The starting design is an antibody Fv that sits against a strand edge and neighbouring helix of the PH domain of human Arf-GAP with Rho-GAP domain, ANK repeat and PH domain-containing protein 2. All structures and outcomes are computed predictions, untested by experiment.

Target: KKVKSGWLDKLSPQGKRMFQKRWVKFDGLSISYYNNEKEMYSKGIIPLSAISTVRVQGDNKFEVVTTQRTFVFRVEKEEERNDWISILLNALK

Starting design: VH: QVQLVQSGAEVKKPGASVKVSCKASGYTFTDRNIHWVRQAPGQGLEWMGYIDPEDGSTKYNEKFKGKATMTSDTSASTAYMELSSLRSDDTAVYYCARGGIEDGFFLTYWGQGTTVTVSS VL: DIVMTQSPSTLSASVGDRVTITCKASQSVVLLLAWYQQKPGKAPKLLISDANRLQSGVPSRFSGSGSGTEFTLTISSLQPDDFATYFCQQLFNFPFTFGQGTKLEIK

Backbone model:
């Protein structure tokens, strides 16, 4: 069982399409995102059960596709993006 | 029914350029990326890149950066790929393709292919 | 680039045979692997997505398996329509590379 956390840029759901820095945690069952790593309560949760797929996007981005919306995350390095994708896809198996 | 119809075969001399078109129908053109795939004579398939017609953004296979330019015209539901500074090893069949509804990357719908022949 | 290596390069078989084609990735692509069939002069046709998900309209004699770095396409009982070239493609990371192809010929 793999877990992962780190600072990612997350695309806002608004029409202005702005990336916002979030502390993102995957605990093996859900993705939670926070304003910072010290926050006790998340700003949002993406349960693994709601995720239909995870797919690569350009510019070090990846998408988490759910029934309600597609979340877009961005990292600094391609390797980190691929690691997030791999961990999430393996959990979806 | 989703359909991708490509422009006809082209014969070009070295140094020229060519612009291949891919007219899409049967769906909302801006909803899905259009990918381009090359197949040289007797060879395998090579993914060249894609364009997102919604905002015009592209992702190129680095091998074809500088050689290929992908564009689209949303009012015409048509994607284009221009190849510049043609050489004989650019001779190939060029396909446009679109992914399925759910994931966008598995290439479910293909154009019929456009043969580009570069000879002196 | 993730290198996709198919084996065998050419396979001779008879109608009714069970055939297996393999595709090996130079690094894990998890399940993001497609199989295509291509006949001469025609565009490729998607058979299988996500390593094992059979596309609508594709005969049930086709099946896919594998994950990570090794994948197989199996045709349980060859029909005359199945003689073609088969390609795998990984969709895990850019560029979305194909295998070199496996030509399935009549014995």
């Amino acid at each position: 069982k793999k877990v992962k956390s780190g600072w990612l840029d997350k695309l806002s759901p608004q029409g202005k399409r702005m990336f916002q820095k979030r502390w993102v945690k995957f605990d093996g069952l859900s993705i939670s995102y926070y304003n910072n790593e010290k926050e006790m309560y998340s700003k949002g949760i993406i349960p693994l059960s709601a995720i239909s797929t995870v797919r690569v996007q350009g510019d070090n981005k990846f998408e988490v596709v759910t029934t309600q919306r597609t979340f877009v995350f961005r990292v600094e390095k391609e390797e980190e993006r691929n690691d997030w994708i791999s961990i999430l896809l393996n959990a979806l198996k | 029914q989703v359909q991708l119809v490509q422009s006809g075969a082209e014969v070009k001399k070295p140094g020229a350029s060519v612009k291949v078109s891919c007219k899409a129908s049967g769906y909302t053109f801006t909803d899905r990326n259009i990918h381009w795939v090359r197949q040289a004579p007797g060879q395998g398939l090579e993914w060249m890149g894609y364009i997102d017609p919604e905002d015009g953004s592209t992702k190129y296979n680095e091998k074809f950066k500088g050689k290929a330019t992908m564009t689209s015209d949303t009012s015409a539901s048509t994607a284009y790929m221009e190849l510049s500074s043609l050489r004989s090893d650019d001779t190939a069949v060029y396909y446009c393709a679109r992914g399925g509804i759910e994931d966008g990357f598995f290439l479910t719908y293909w154009g019929q292919g456009t043969t580009v022949t570069v000879s002196s | 680039d993730i290198v996709m290596t198919q084996s065998p390069s050419t396979l001779s078989a008879s109608v009714g045979d069970r055939v297996t084609i393999t595709c090996k990735a130079s690094q894990s692509v998890v399940l993001l692997l497609a199989w295509y069939q291509q006949k001469p002069g025609k565009a490729p046709k998607l058979l299988i997505s996500d390593a094992n998900r059979l596309q609508s309209g594709v005969p049930s004699r086709f099946s896919g398996s594998g994950s990570g770095t090794e994948f197989t396409l199996t045709i349980s009982s060859l029909q005359p329509d199945d003689f073609a070239t088969y390609f795998c493609q990984q969709l895990f990371n850019f560029p979305f590379t194909f295998g070199q192809g496996t030509k399935l010929e009549i014995k």

Numbering is sequential along each chain. Binder residues are marked heavy or light, and all others belong to the target. Light V30, L32 and F92 gather around helix residue L89, and light N93 hydrogen-bonds to E78 and R81. On the strand, light F94 and F96 cover V56, while heavy D103 and F105 meet R55.

## Design 1

If you substitute D to Q at heavy position 55 and D to Y at heavy 103, predicted binding drops sharply. Heavy D103 has a backbone hydrogen bond with R55 in the parent, but the variant cannot be placed reliably, leaving the cause open.

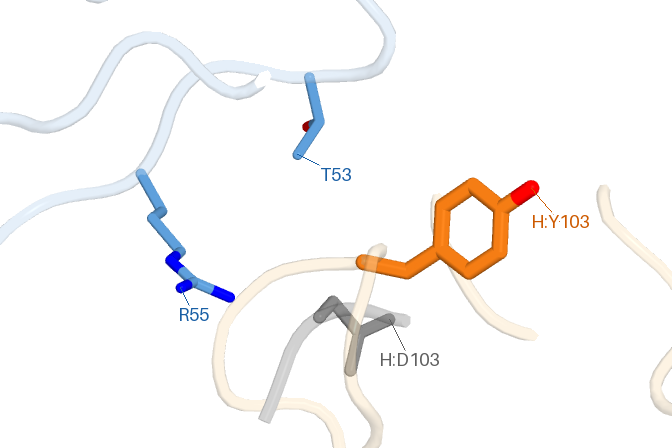
Heavy D to Y at 103 beside T53 and R55, with the old side chain gray, the new orange and the target blue. Throughout, dashed lines are the polar contacts of just the one model drawn; the discussion ignores those that don't recur across predictions.

## Design 2

Substituting E to Y at heavy position 54, D to N at heavy 103 and L to I at light 31 is expected to strengthen the complex. Heavy 103 loses its R55 bond, heavy Y54 finds no steady partner, and light 31 eases off K93, which now hydrogen-bonds to light S67. No single substitution can be credited, and all three enter the parent sequence.

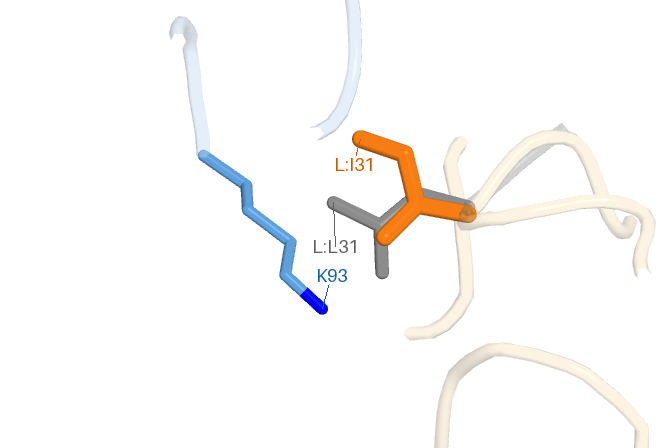
Light L to I at 31 beside K93.

## Design 3

According to the model, G to F at heavy position 99, F to L at heavy 105 and N to S at light 52 likely diminish binding greatly. Only heavy F105 previously reaches the target, grazing R55 and V56, and the new pose is too uncertain to interpret.

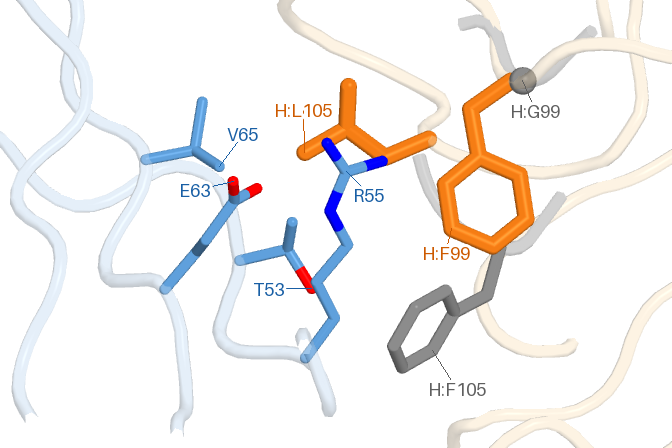
Heavy G to F at 99 and F to L at 105 near R55 and V65.

## Design 4

With L to T at heavy position 107 and N to S at light 52, modelled association seems to improve. Neither position holds a target contact, suggesting an indirect effect. The pose shifts: heavy F106 meets R55, heavy Y50 bonds to the G58 backbone and light I31 reaches L89, while light N93 releases E78. Both substitutions are kept.

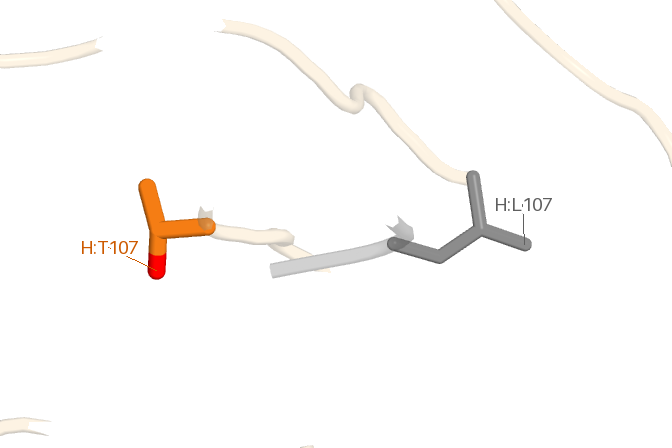
Heavy L to T at 107.

## Design 5

If you substitute G to L at heavy position 104 and L to E at light 91, computed binding falls steeply. Light 91 goes from grazing R55 to a salt bridge with it, but heavy 104 loses its backbone hydrogen bond to S52. The loop may need glycine's flexibility, or burying glutamate may be costly.

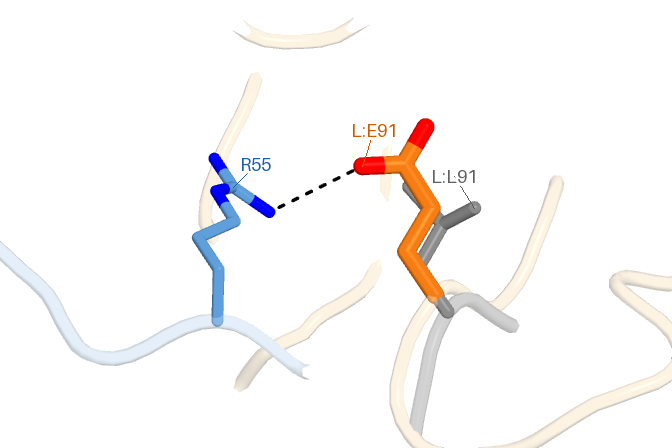
Light L to E at 91 beside R55.

## Design 6

Substituting E to I at heavy position 102, F to Q at heavy 105 and F to L at heavy 106 is expected to weaken the complex. Heavy I102 gains T70 and heavy Q105 bonds to the V56 backbone. However, R55 loses both heavy 106 and its salt bridge with light D50, which may outweigh those gains.

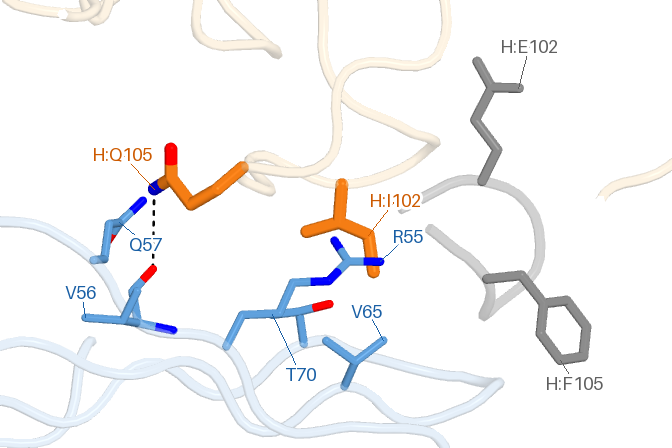
Heavy E to I at 102 and F to Q at 105 near V56 and T70.

## Design 7

From what the model says, F to E at heavy position 105 likely has little effect on binding. Neither side chain holds the target steadily, which may explain the tolerance. The parent sequence stays.

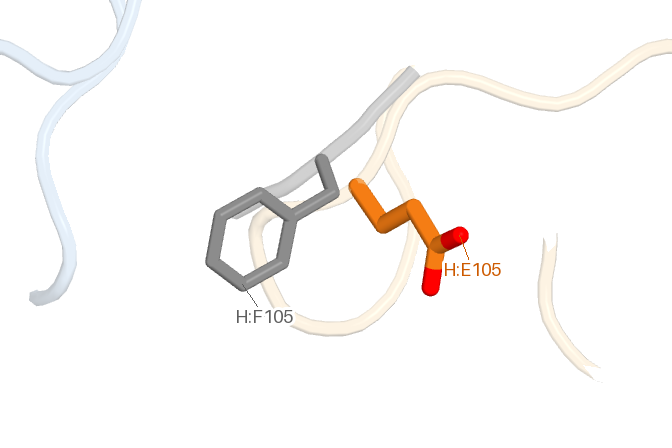
Heavy F to E at 105.

## Design 8

With F to L at heavy position 106 and T to S at heavy 107, predicted association deteriorates greatly. The ring lying against R55 is removed, a plausible cause, though no dependable pose confirms it.

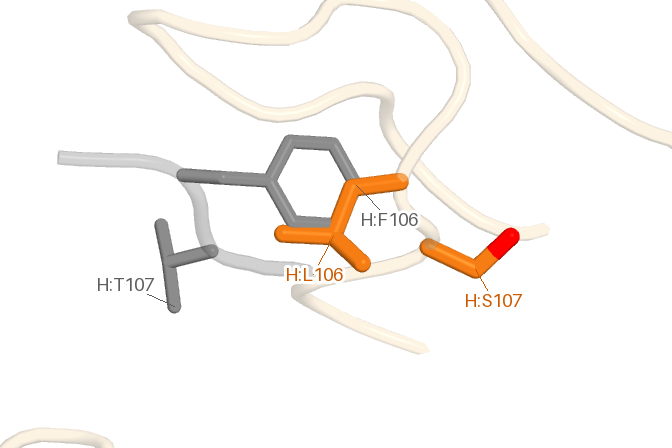
Heavy F to L at 106 and T to S at 107.

## Design 9

If you substitute I to F at heavy position 101, I to Y at light 31 and F to T at light 92, predicted binding goes far down. The parent residues fit against V65, L89 and I85 respectively. Added bulk or the lost ring could spoil this nonpolar packing, but the pose is unresolved.

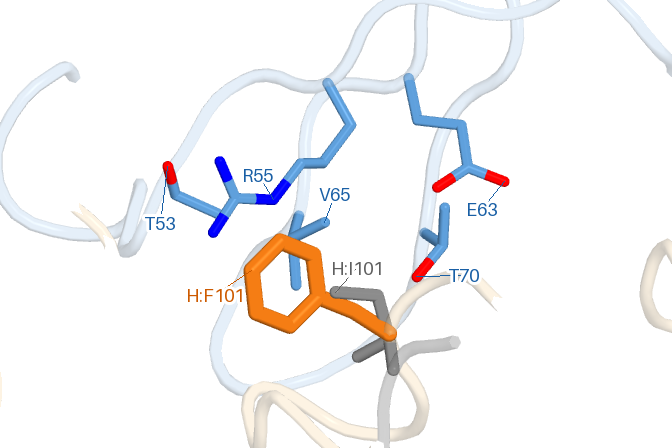
Heavy I to F at 101 near R55, V65 and T70.

## Design 10

Substituting F to Y at heavy position 106 is expected to weaken the complex severely. The ring that rests on R55 gains only a hydroxyl. The site may not accommodate that polar group, although no reliable pose shows why.

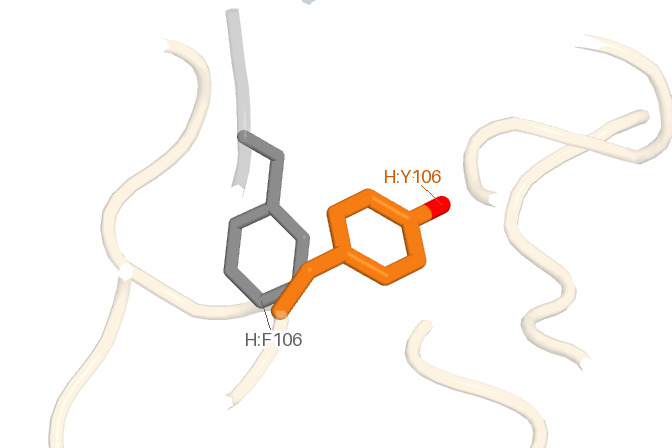
Heavy F to Y at 106.

## Design 11

The model indicates that D to I at light position 50 and L to W at light 91 likely diminish binding greatly. Isoleucine cannot reproduce aspartate's bonds to T53 and R55, and tryptophan may crowd R55. Both are inferences, since the variant's placement is uncertain.

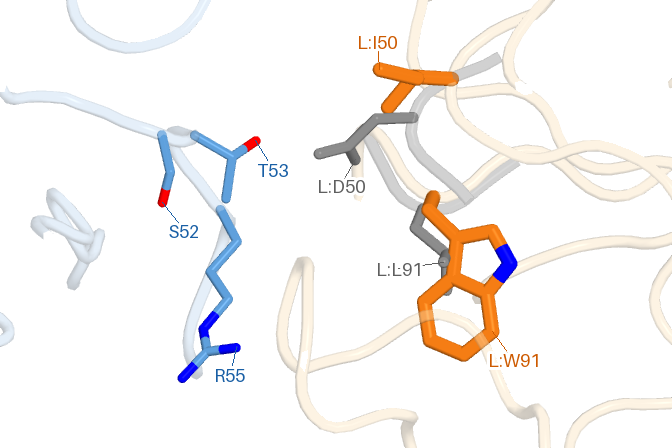
Light D to I at 50 and L to W at 91 near T53 and R55.

## Design 12

With V to I at light position 30 and N to W at light 93, modelled association seems to hold. Light I30 retains S86 and L89 but not N90, while light W93 gives up the R81 hydrogen bond and brushes N82. The bridge from light D50 to R55 also goes, so contacts do not explain the tolerance. Neither substitution is kept.

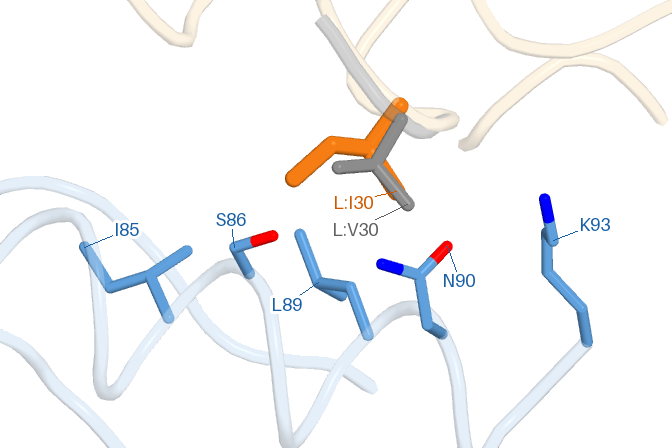
Light V to I at 30 near S86 and L89.

## Design 13

If you substitute L to T at light position 32, computed binding goes down. The shorter, polar threonine scarcely reaches L89, and light I31 also leaves it, suggesting that this patch needs leucine's nonpolar reach.

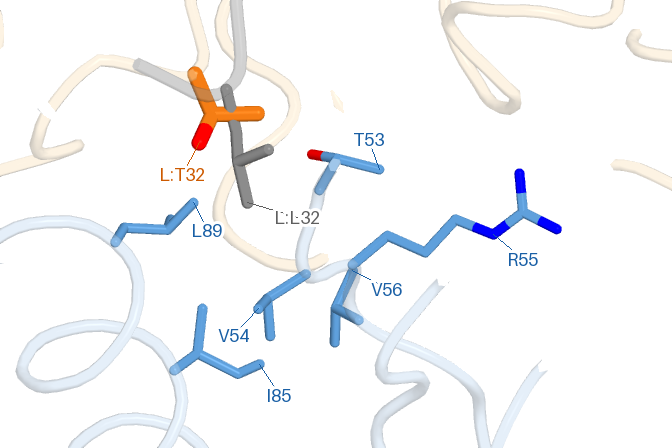
Light L to T at 32 near I85 and L89.

## Design 14

Substituting G to Y at heavy position 99 is expected to strengthen the complex greatly. Neither residue steadily contacts the target, so tyrosine may act by bracing the binder's loops. Heavy N33 now bonds to the Q57 backbone, and heavy Y50 lies against G58, moving its hydrogen bond to the D59 backbone. The substitution joins the parent sequence.

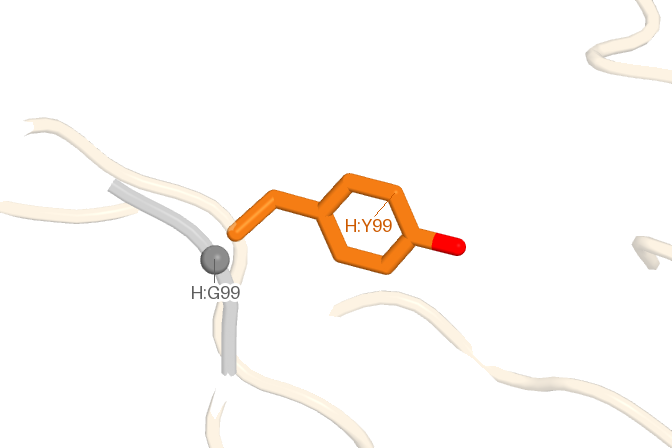
Heavy G to Y at 99.

## Design 15

According to the model, V to I at light position 30, N to D at light 93 and F to L at light 94 likely diminish binding. Light I30 keeps the same partners. Light D93 forms a salt bridge with R81 but may be repelled by nearby E78, and the smaller light L94 retains V56 while losing G58 and D59.

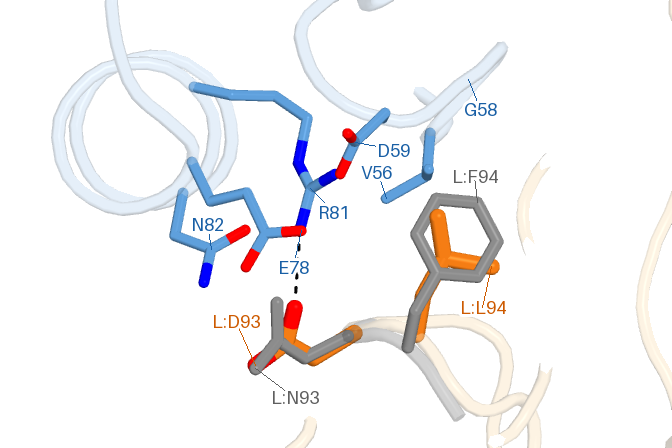
Light N to D at 93 and F to L at 94 near V56, E78 and R81.

## Design 16

With E to V at heavy position 102, F to Q at heavy 105 and F to L at heavy 106, predicted association seems unchanged. Heavy 102 stays unengaged, heavy 105 leaves S52 and light D50 loses its salt bridge. Heavy L106 still rests on R55, perhaps limiting the cost. The parent sequence stays.

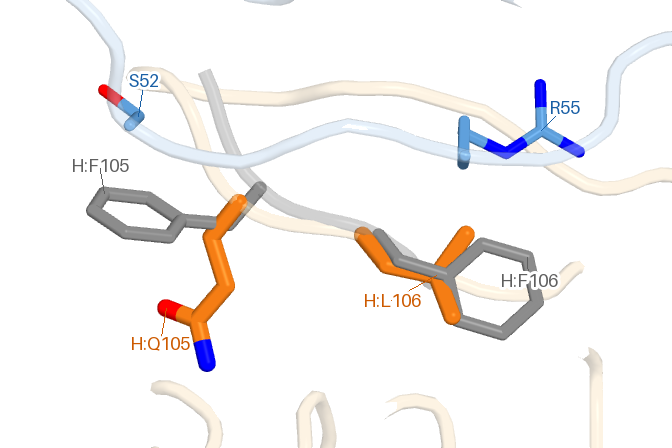
Heavy F to Q at 105 and F to L at 106 near S52 and R55.

## Design 17

If you substitute only F to L at heavy position 106, predicted binding declines. Here leucine merely grazes R55, which also loses its bridge to light D50 and lies near the like-charged heavy R32. Phenylalanine's flat face probably supports arginine more dependably, whereas leucine's fit appears to depend on its neighbours.

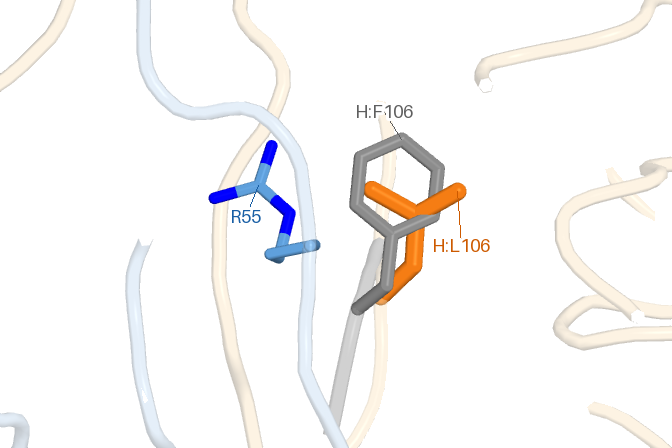
Heavy F to L at 106 beside R55.

## Final design

Design 14 is the best, with predicted binding far above the start. It carries heavy Y54, Y99, N103 and T107, and light I31 and S52.

Final sequence: VH: QVQLVQSGAEVKKPGASVKVSCKASGYTFTDRNIHWVRQAPGQGLEWMGYIDPYDGSTKYNEKFKGKATMTSDTSASTAYMELSSLRSDDTAVYYCARYGIENGFFTTYWGQGTTVTVSS VL: DIVMTQSPSTLSASVGDRVTITCKASQSVVILLAWYQQKPGKAPKLLISDASRLQSGVPSRFSGSGSGTEFTLTISSLQPDDFATYFCQQLFNFPFTFGQGTKLEIK

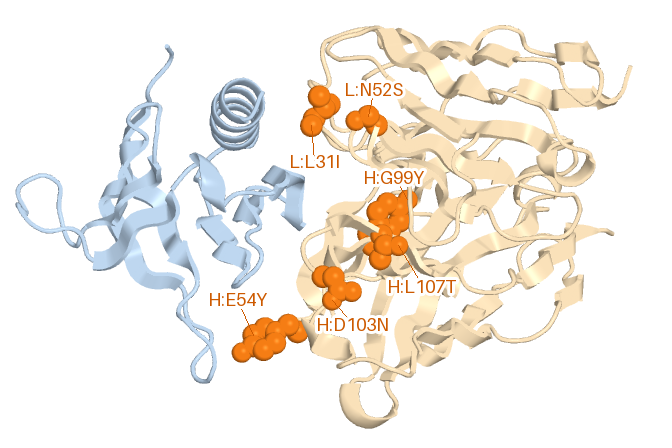
The final complex, with the target pale blue, the binder pale orange and substituted side chains as orange spheres.

The predictions favor nonpolar cover for I85 and L89 from light V30, I31, L32 and F92, and aromatic cover for V56 from light F94 and F96. R55 is best served by phenylalanine at heavy 106 and aspartate at light 50, although two designs lose that salt bridge without a net cost. Heavy N33, Y50 and G104 and light N93 supply hydrogen bonds, while heavy D52 and K59 pair with target K61 and D59. Tyrosine at heavy 99 gives the clearest single gain despite lacking a steady target contact.

The predictions disfavor threonine at light 32 and tyrosine or a lone leucine substitution at heavy 106. Combined substitutions also caution, less firmly, against acids at light 91 or 93, where a new salt bridge does not ensure better predicted binding.